# Mutational analysis of a nanobody designed against a KTSC domain-containing protein

The binder covers a surface made of β-strands and neighbouring loops on a KTSC domain-containing protein from Bacillota, where an exposed phenylalanine lies among acidic and small polar side chains. The binder is a 125-residue nanobody (VHH). All structures and binding effects described here are computed, and none has been measured.

Target sequence, possibly one domain of the full protein: MGGTAMKKSIDGKVINMDFVEGKTLSTVGYDDESKVLAIEFTRGPVHVYNEVPKNVFDELLKAPSPDVYFDEKIRYVYKNRRVW

Starting nanobody sequence: QVQLVESGGGSVQAGGSLRLSCAASGTTSSILVMGWFRQAPGKEREGVAALIASNGKEYYADSVKGRFTVSLDNAKNTVYLQMNSLKPEDTALYYCAALARGSRTSGSGQVWTYWGQGTQVTVSA

Computed backbone of the complex, before any changes:
Amino acid sequence: MGGTAMKKSIDGKVINMDFVEGKTLSTVGYDDESKVLAIEFTRGPVHVYNEVPKNVFDELLKAPSPDVYFDEKIRYVYKNRRVW
Amino acid sequence: QVQLVESGGGSVQAGGSLRLSCAASGTTSSILVMGWFRQAPGKEREGVAALIASNGKEYYADSVKGRFTVSLDNAKNTVYLQMNSLKPEDTALYYCAALARGSRTSGSGQVWTYWGQGTQVTVSA
């Protein structure tokens, strides 16, 4: 089953972006090799979050509200930068 | 259940345009994202464009950004892919797909729930 995800090139790496049903978050992606979480916001910016454990990404995908999970568990916890 | 029917494929010369249509029917309120994928001979299927039904936000693969436009006609439950400035490398079988709310993820990403049969686009030099 190849190529069923939307992909984005971030820092020279291709990351699969999953869609979430959020008011502020639109897509999220995770690179297990570098432990980078990528988030594209509905307003357009893309941020990368460093040293994010895989389970945090998995929990974000399962969260009843991705926006709430992000605000509580990610936004102020991991170093990040805007990449787009 | 959702049914997806693509139309609009065909042959054009490089620099030309085509507009693909994907009519959705059935329980369309369950759809979170409408998307277009393509597969060229000998290559893996790749995402081309997508549109989030609830807010209209559009996504494009880098290779088509600026040339392709996705849009939705809510009254007809039809998503379009306007393809301008076509290149030979755009030649592929184009699929419409829909991601339903509550779709499961696999180890390799989200599992798109519904797929059309595909429509061929051929761009000659």

Residues are numbered sequentially along each chain, without an antibody numbering scheme. In the starting model, binder V33, A50, I52, Y59, L99, Q110 and W112 surround target F19. Binder K57 and R101 form salt bridges with target E40 and E21, respectively, and framework F37 rests against target T4 and M6. Each variant is made from, and compared with, the best design so far, called the reference. All mutations are in the binder.

(1) The binder with L32F should, by prediction, bind the target more avidly than the starting design. In CDR1, L32 touches only target E21, whereas F32 lies against target F19, V20 and E21. The broader aromatic side chain plausibly helps by covering more nonpolar surface. In CDR3, G102 gains a backbone hydrogen bond to target E21, while R101 loses its salt bridge to that residue and L99 leaves target F19. This variant becomes the reference.

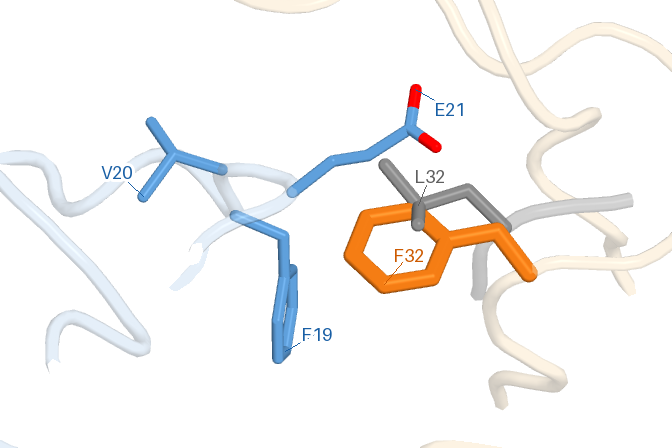
Binder mutation L32F beside target F19, V20 and E21, with the old side chain in gray, the new one in orange and target residues in blue. Dashes in these pictures mark polar contacts in a single prediction; a bond that most other predictions lack is treated as absent in the text.

(2) S106N is evaluated for its effect on binding, and the computed call is neutral. S106, in CDR3, only grazes target D18 and L61, and N106 keeps no lasting contact. Exchanging small polar groups at the margin of the interface appears to matter little, even though binder W112 picks up a hydrogen bond to the backbone of target T4. The reference is unchanged.

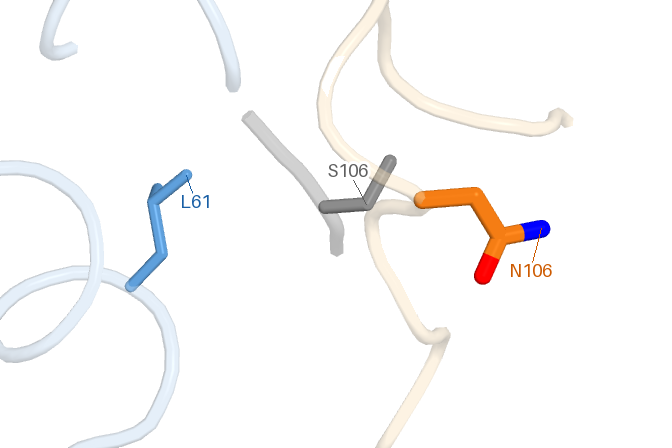
Binder mutation S106N, shown with target L61.

(3) Taken together, Y59E, G102Y and G107Y seem not to matter for predicted binding. In CDR2, E59 keeps the tyrosine's contact with target F19 and forms a salt bridge with target K8, but it also sits near the like charge of target E40, so attraction and repulsion may cancel. In CDR3, Y102 loses the glycine's backbone hydrogen bond to target E21, while binder R101 recovers its salt bridge there. Position 107 only brushes the target with either residue. None of the three is kept.

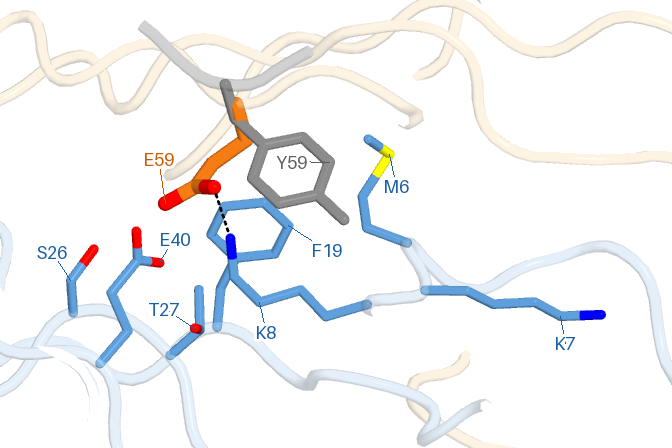
Binder mutation Y59E, shown with target M6, K7, K8, F19, S26, T27 and E40.

(4) Owing to Y59I and T105S, the modelled complex strengthens. I59 packs against target E40 as well as F19, offering a compact nonpolar group with no charge to repel the glutamate. In CDR3, T105 rests on target L61, whereas S105 hydrogen-bonds to target D18. Binder L99 also returns to target F19, and Q110 pairs its backbone with that of target T4. Either mutation could account for the gain, and both enter the reference.

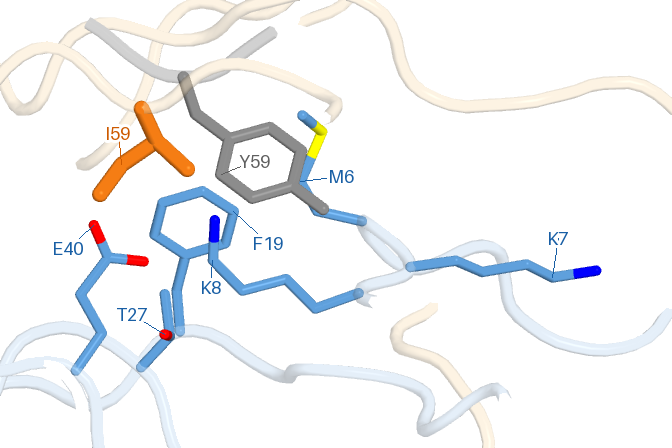
Binder mutation Y59I, shown with target M6, K7, K8, F19, T27 and E40.

(5) The combination of A53V, S54D and G107K is expected to raise affinity for the target. CDR2 positions 53 and 54 make no persistent target contact before or after mutation. K107 gives up the glycine's backbone hydrogen bond to target D18, and the backbone pairing of binder Q110 with target T4 also disappears. The contacts do not explain the improvement. All three mutations are carried forward.

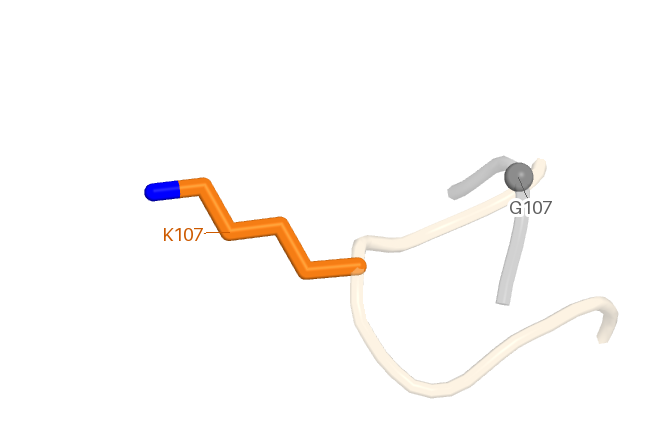
Binder mutation G107K, with the old binder laid onto the new pose and no target residue near enough to draw.

(6) There is reason to expect that W112L makes binding weaker. In CDR3, W112 packs on target F19 and hydrogen-bonds to the backbone of target T4. Leucine is smaller, has no side-chain donor and only skims T4. Binder F32 and I52 also lose target F19, and S105 loses its hydrogen bond to target D18. New contacts with target M6, F57 and K62 apparently fail to compensate in this background. The reference stands.

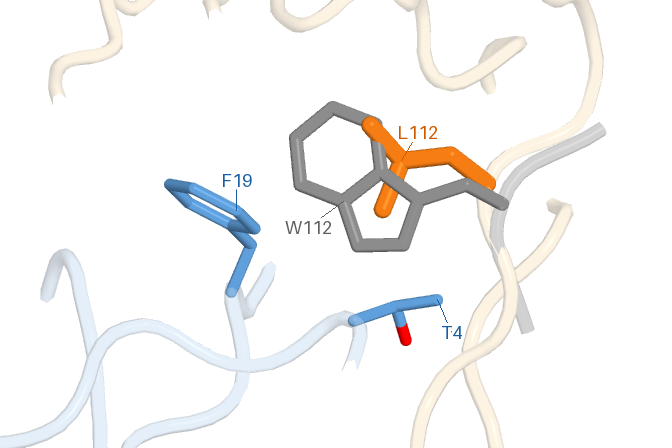
Binder mutation W112L, shown with target T4 and F19.

(7) The binder with S29F, G56R, S106L and W112L is predicted to bind more avidly than the reference. F29 in CDR1 and R56 in CDR2 make no regular target contact, like the residues they replace, and L112 again forfeits the tryptophan's interactions. L106, however, gains a backbone hydrogen bond to target K62, in a helix. Binder N55, K57 and I59 add contacts with target T42, S26 and M6, respectively. Since W112L alone is unfavorable, the other mutations presumably offset it or change its setting, although their shares cannot be separated. All four join the reference.

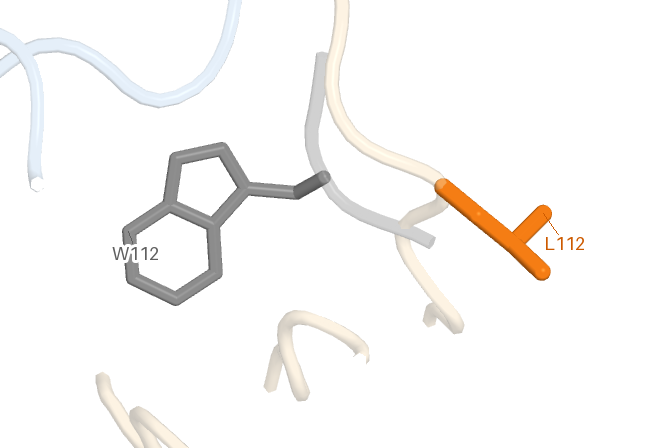
Binder mutation W112L, with the old binder laid onto the new pose and no target residue within drawing range.

(8) For I59Y with L106S, the computed call on binding is neutral. I59 packs on target M6 and F19. Y59 keeps F19, exchanges M6 for target T27 and E40, and hydrogen-bonds to target S26. S106 loses the backbone hydrogen bond to target K62 and retains only a glancing contact. The gains and losses may balance, or neither position may be very demanding. The reference is retained.

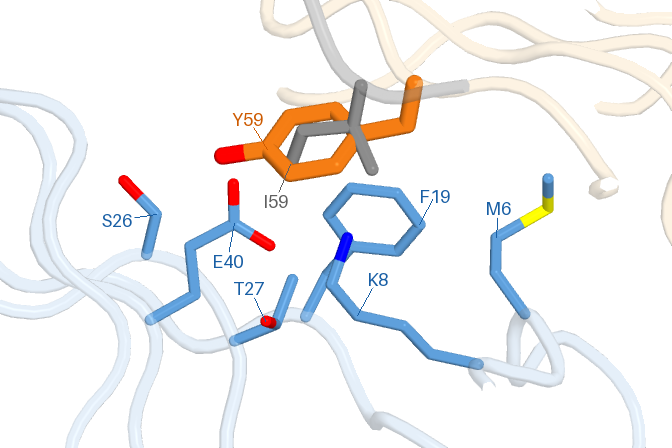
Binder mutation I59Y, shown with target M6, K8, F19, S26, T27 and E40.

(9) F32M, G102F and S103N together seem to hurt predicted binding severely. The variant has no reliably modelled placement on the target, so its contacts cannot be described. In the reference, F32 covers target F19 and E21, the backbone of G102 bonds to E21, and S103 lies at the edge of that residue. Losing an aromatic ring while enlarging the glycine may disturb this shared patch, but no single mutation can be blamed. The variant is dropped.

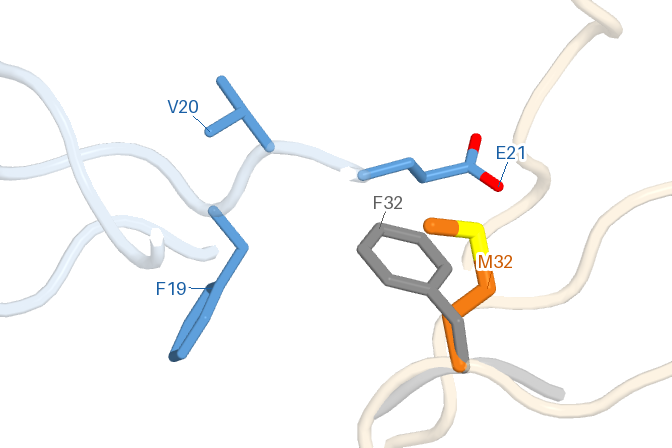
Binder mutation F32M, with the variant laid onto the earlier design's pose beside target F19, V20 and E21.

(10) With S105E and L106W, the modelled complex weakens greatly. In the reference, S105 lightly touches target K62 and L106 bonds to it through the backbone. Neither replacement holds a target contact, so the glutamate finds no salt bridge with the lysine. Binder G102 loses its hydrogen bond to target E21, R101 pairs with E21 instead, and F32 leaves target F19. These shifts suggest that the larger side chains rearrange CDR3. Neither is kept.

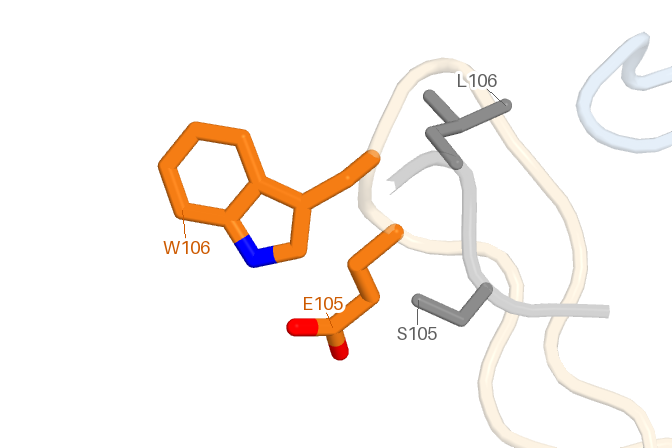
Binder mutations L106W and S105E, with the old binder laid onto the new pose and no target residue close enough to appear.

(11) The set I59V, L99T, G102S and K107W is expected to lower affinity sharply. No dependable pose emerges for this variant. In the reference, I59 packs on target M6 and F19, and L99 in CDR3 on target T4 and F19, so two mutations shrink the nonpolar cover around the phenylalanine. The others alter the glycine bonded to target E21 and a lysine that just reaches target K62. Poorer packing is a possible cause, but it is not isolated. The reference is unchanged.

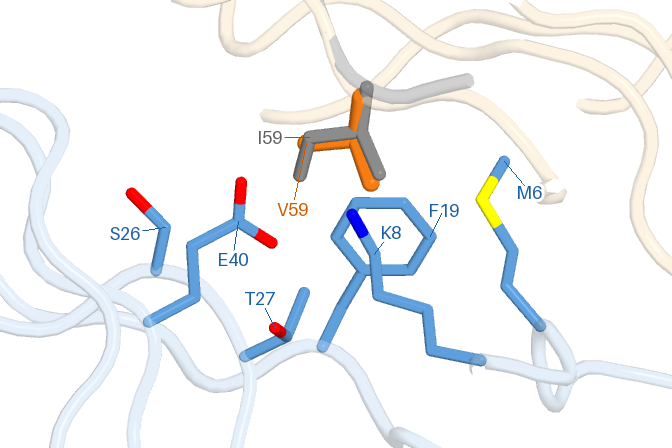
Binder mutation I59V, shown with target M6, K8, F19, S26, T27 and E40.

(12) There is reason to expect that K57N, G102Y and R104I make binding much weaker. In CDR2, K57 lies along target S26, E40 and T42 and forms a salt bridge with E40. The shorter, neutral N57 hydrogen-bonds to S26 and touches T42 but loses the bridge. In CDR3, R104 hydrogen-bonds to the backbones of target F19 and L61 and packs on L61 and K62. I104 does none of this, and Y102 loses the bond to target E21. Because G102Y is tolerated in variant 3, albeit in another background, the two lost basic residues are the likelier causes. The variant is set aside.

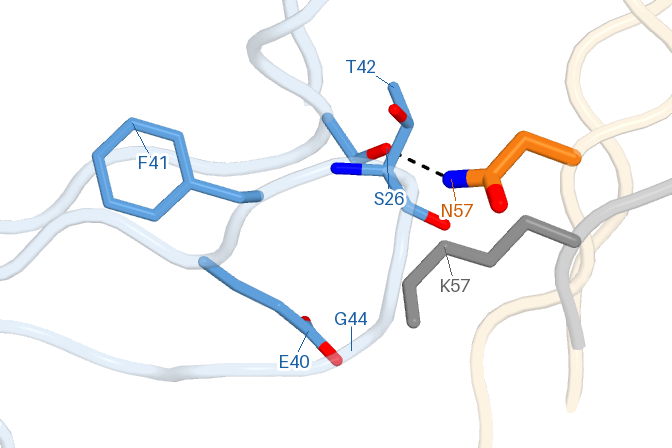
Binder mutation K57N, shown with target S26, E40, F41, T42 and G44.

(13) The binder with K57Y and R104S should bind far less avidly than the reference, according to the prediction. Y57 hydrogen-bonds to target E40 and packs on target E40, T42 and R43, so it stays engaged without the lysine's charge. S104 makes none of the arginine's contacts, probably because it is too short to reach. Binder F32 again leaves target F19, and G102 loses its bond to target E21. Neither mutation is carried forward.

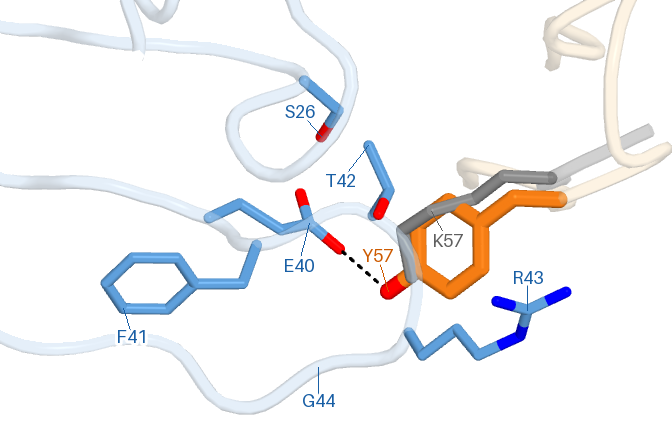
Binder mutation K57Y, shown with target S26, E40, F41, T42, R43 and G44.

(14) R104G is evaluated alone, and the computed call on binding is strongly unfavorable. Glycine abolishes the hydrogen bonds to the backbones of target F19 and L61, along with the packing on L61 and K62. Binder F32, D62 and G102 also lose interactions with target F19, S9 and E21, respectively. The arginine thus appears to anchor CDR3 between strand and helix, and its loss could suffice to explain variants 12 and 13. The salt bridge from binder R101 to target E21 returns without rescuing the prediction. The reference keeps R104.

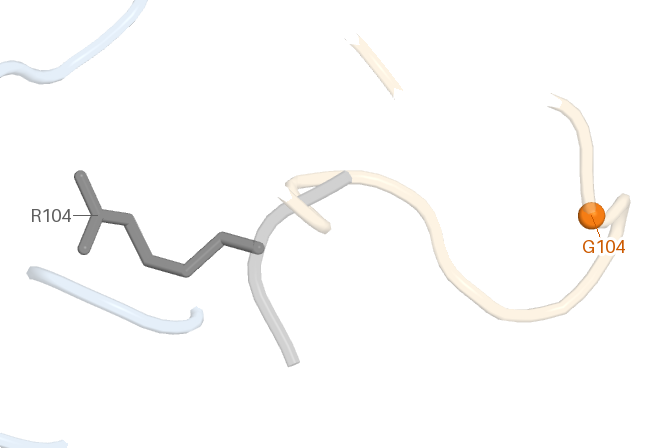
Binder mutation R104G, with the old binder laid onto the new pose and no target residue near enough to show.

(15) I59Y, S103N, R104K and S108T jointly seem to make little difference to predicted binding. K104 hydrogen-bonds to the backbones of target L61 and A63 and packs on target K62. It loses the arginine's bond to target F19, but a long, positively charged donor apparently preserves the attachment to the helix. Y59 makes the same contacts as in variant 8. In CDR3, N103 loses a marginal contact with target E21, and T108 just reaches target L61 and K62. The reference stands.

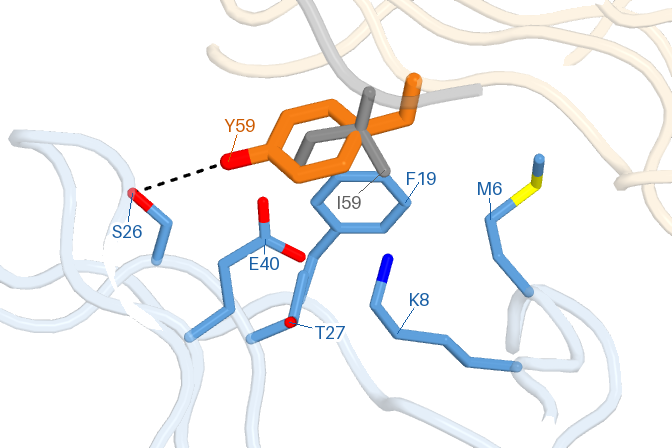
Binder mutation I59Y, shown with target M6, K8, F19, S26, T27 and E40.

(16) With A50L, the modelled complex remains about as strong as before. A50, in CDR2, touches target F19, and the longer leucine reaches target M6 as well. Binder I52 regains F19, while N55 leaves target T42. There appears to be room for a larger nonpolar group here, but filling it brings no clear benefit. The mutation is not adopted.

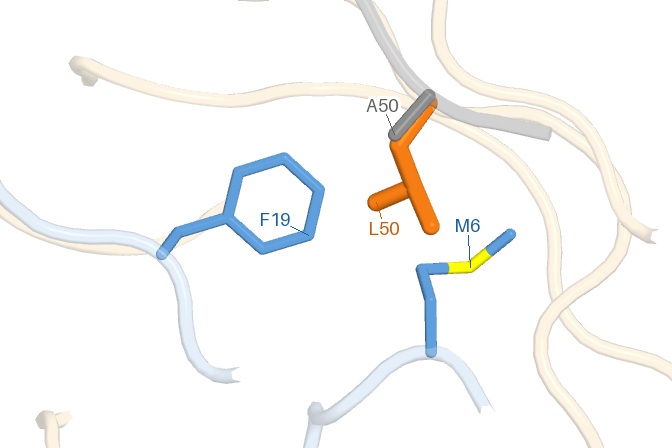
Binder mutation A50L, shown with target M6 and F19.

(17) N55L, K57R, I59L and G102P are together expected to lower affinity substantially. In CDR2, L55 keeps the asparagine's contact with target T42, and R57 preserves the salt bridge to target E40 while bonding to the backbones of target F41 and T42. L59 meets target M6 and F19 more loosely than isoleucine does. P102, which has no backbone NH, loses the bond to target E21, and the unmutated R104 loses both hydrogen bonds to the target backbone. Proline may distort CDR3 and dislodge the arginine, although its effect is not isolated. The variant is dropped.

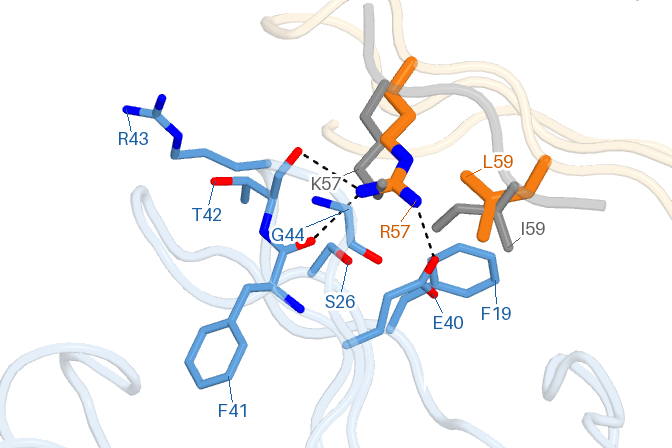
Binder mutations K57R and I59L, shown with target F19, S26, E40, F41, T42, R43 and G44.

(18) There is reason to expect that I52N, G102S and R104H make binding far weaker. N52, in CDR2, loses the isoleucine's packing on target S26, and S102 loses the bond to target E21. H104, shorter than arginine and mostly uncharged, holds no target contact. Binder L106 also releases target K62, and F32 leaves target F19. The result fits a need for a long basic residue at position 104, though the other mutations may contribute. The reference is retained.

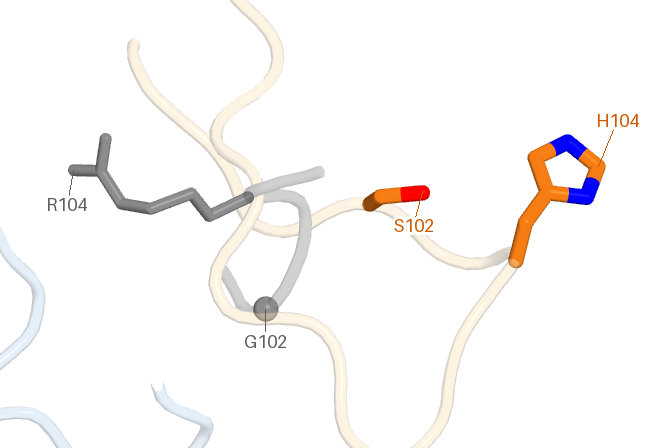
Binder mutations R104H and G102S, with the old binder laid onto the new pose and no target residue close enough to draw.

The best design overall is variant 7, which carries S29F, L32F, A53V, S54D, G56R, Y59I, T105S, S106L, G107K and W112L. It is predicted to bind far better than the starting design, and its interface is modelled with confidence.

Final nanobody sequence: QVQLVESGGGSVQAGGSLRLSCAASGTTFSIFVMGWFRQAPGKEREGVAALIVDNRKEIYADSVKGRFTVSLDNAKNTVYLQMNSLKPEDTALYYCAALARGSRSLKSGQVLTYWGQGTQVTVSA

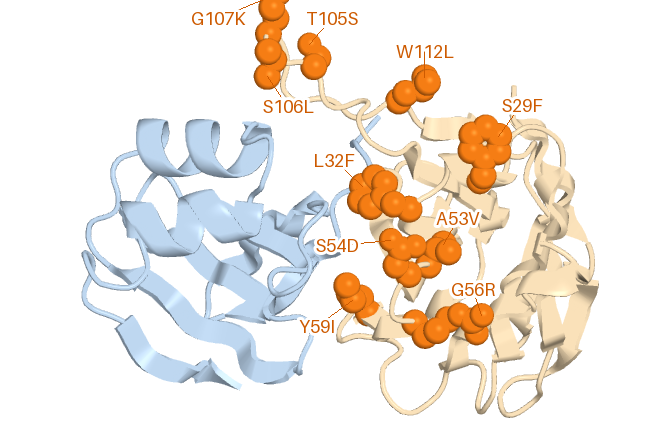
The whole final complex, with the target in pale blue, the binder in pale orange and side chains that differ from the start as orange spheres.

The predictions favor a binder that surrounds target F19 with nonpolar side chains, here F32, V33, A50, I59 and L99. Phenylalanine is preferred to leucine at binder position 32, whereas position 50 accepts alanine or leucine and position 59 accommodates isoleucine or tyrosine. Binder F37, L99, T113 and W115 cover target T4 near the N terminus. The clearest polar requirement is a long basic residue at binder position 104, arginine or apparently lysine, that can hydrogen-bond to the target backbone around L61. Lysine at binder position 57 complements target E40, and glycine at 102 bonds to target E21 through its backbone, although neither is tested alone.

The predictions argue against short or nonpolar residues at binder position 104 and against removing W112 without accompanying changes. With less certainty, they disfavor proline at 102, glutamate with tryptophan at 105 and 106, and smaller side chains around target F19. A salt bridge from binder R101 to target E21 is a poor guide, because it recurs in several of the variants predicted to bind much more weakly.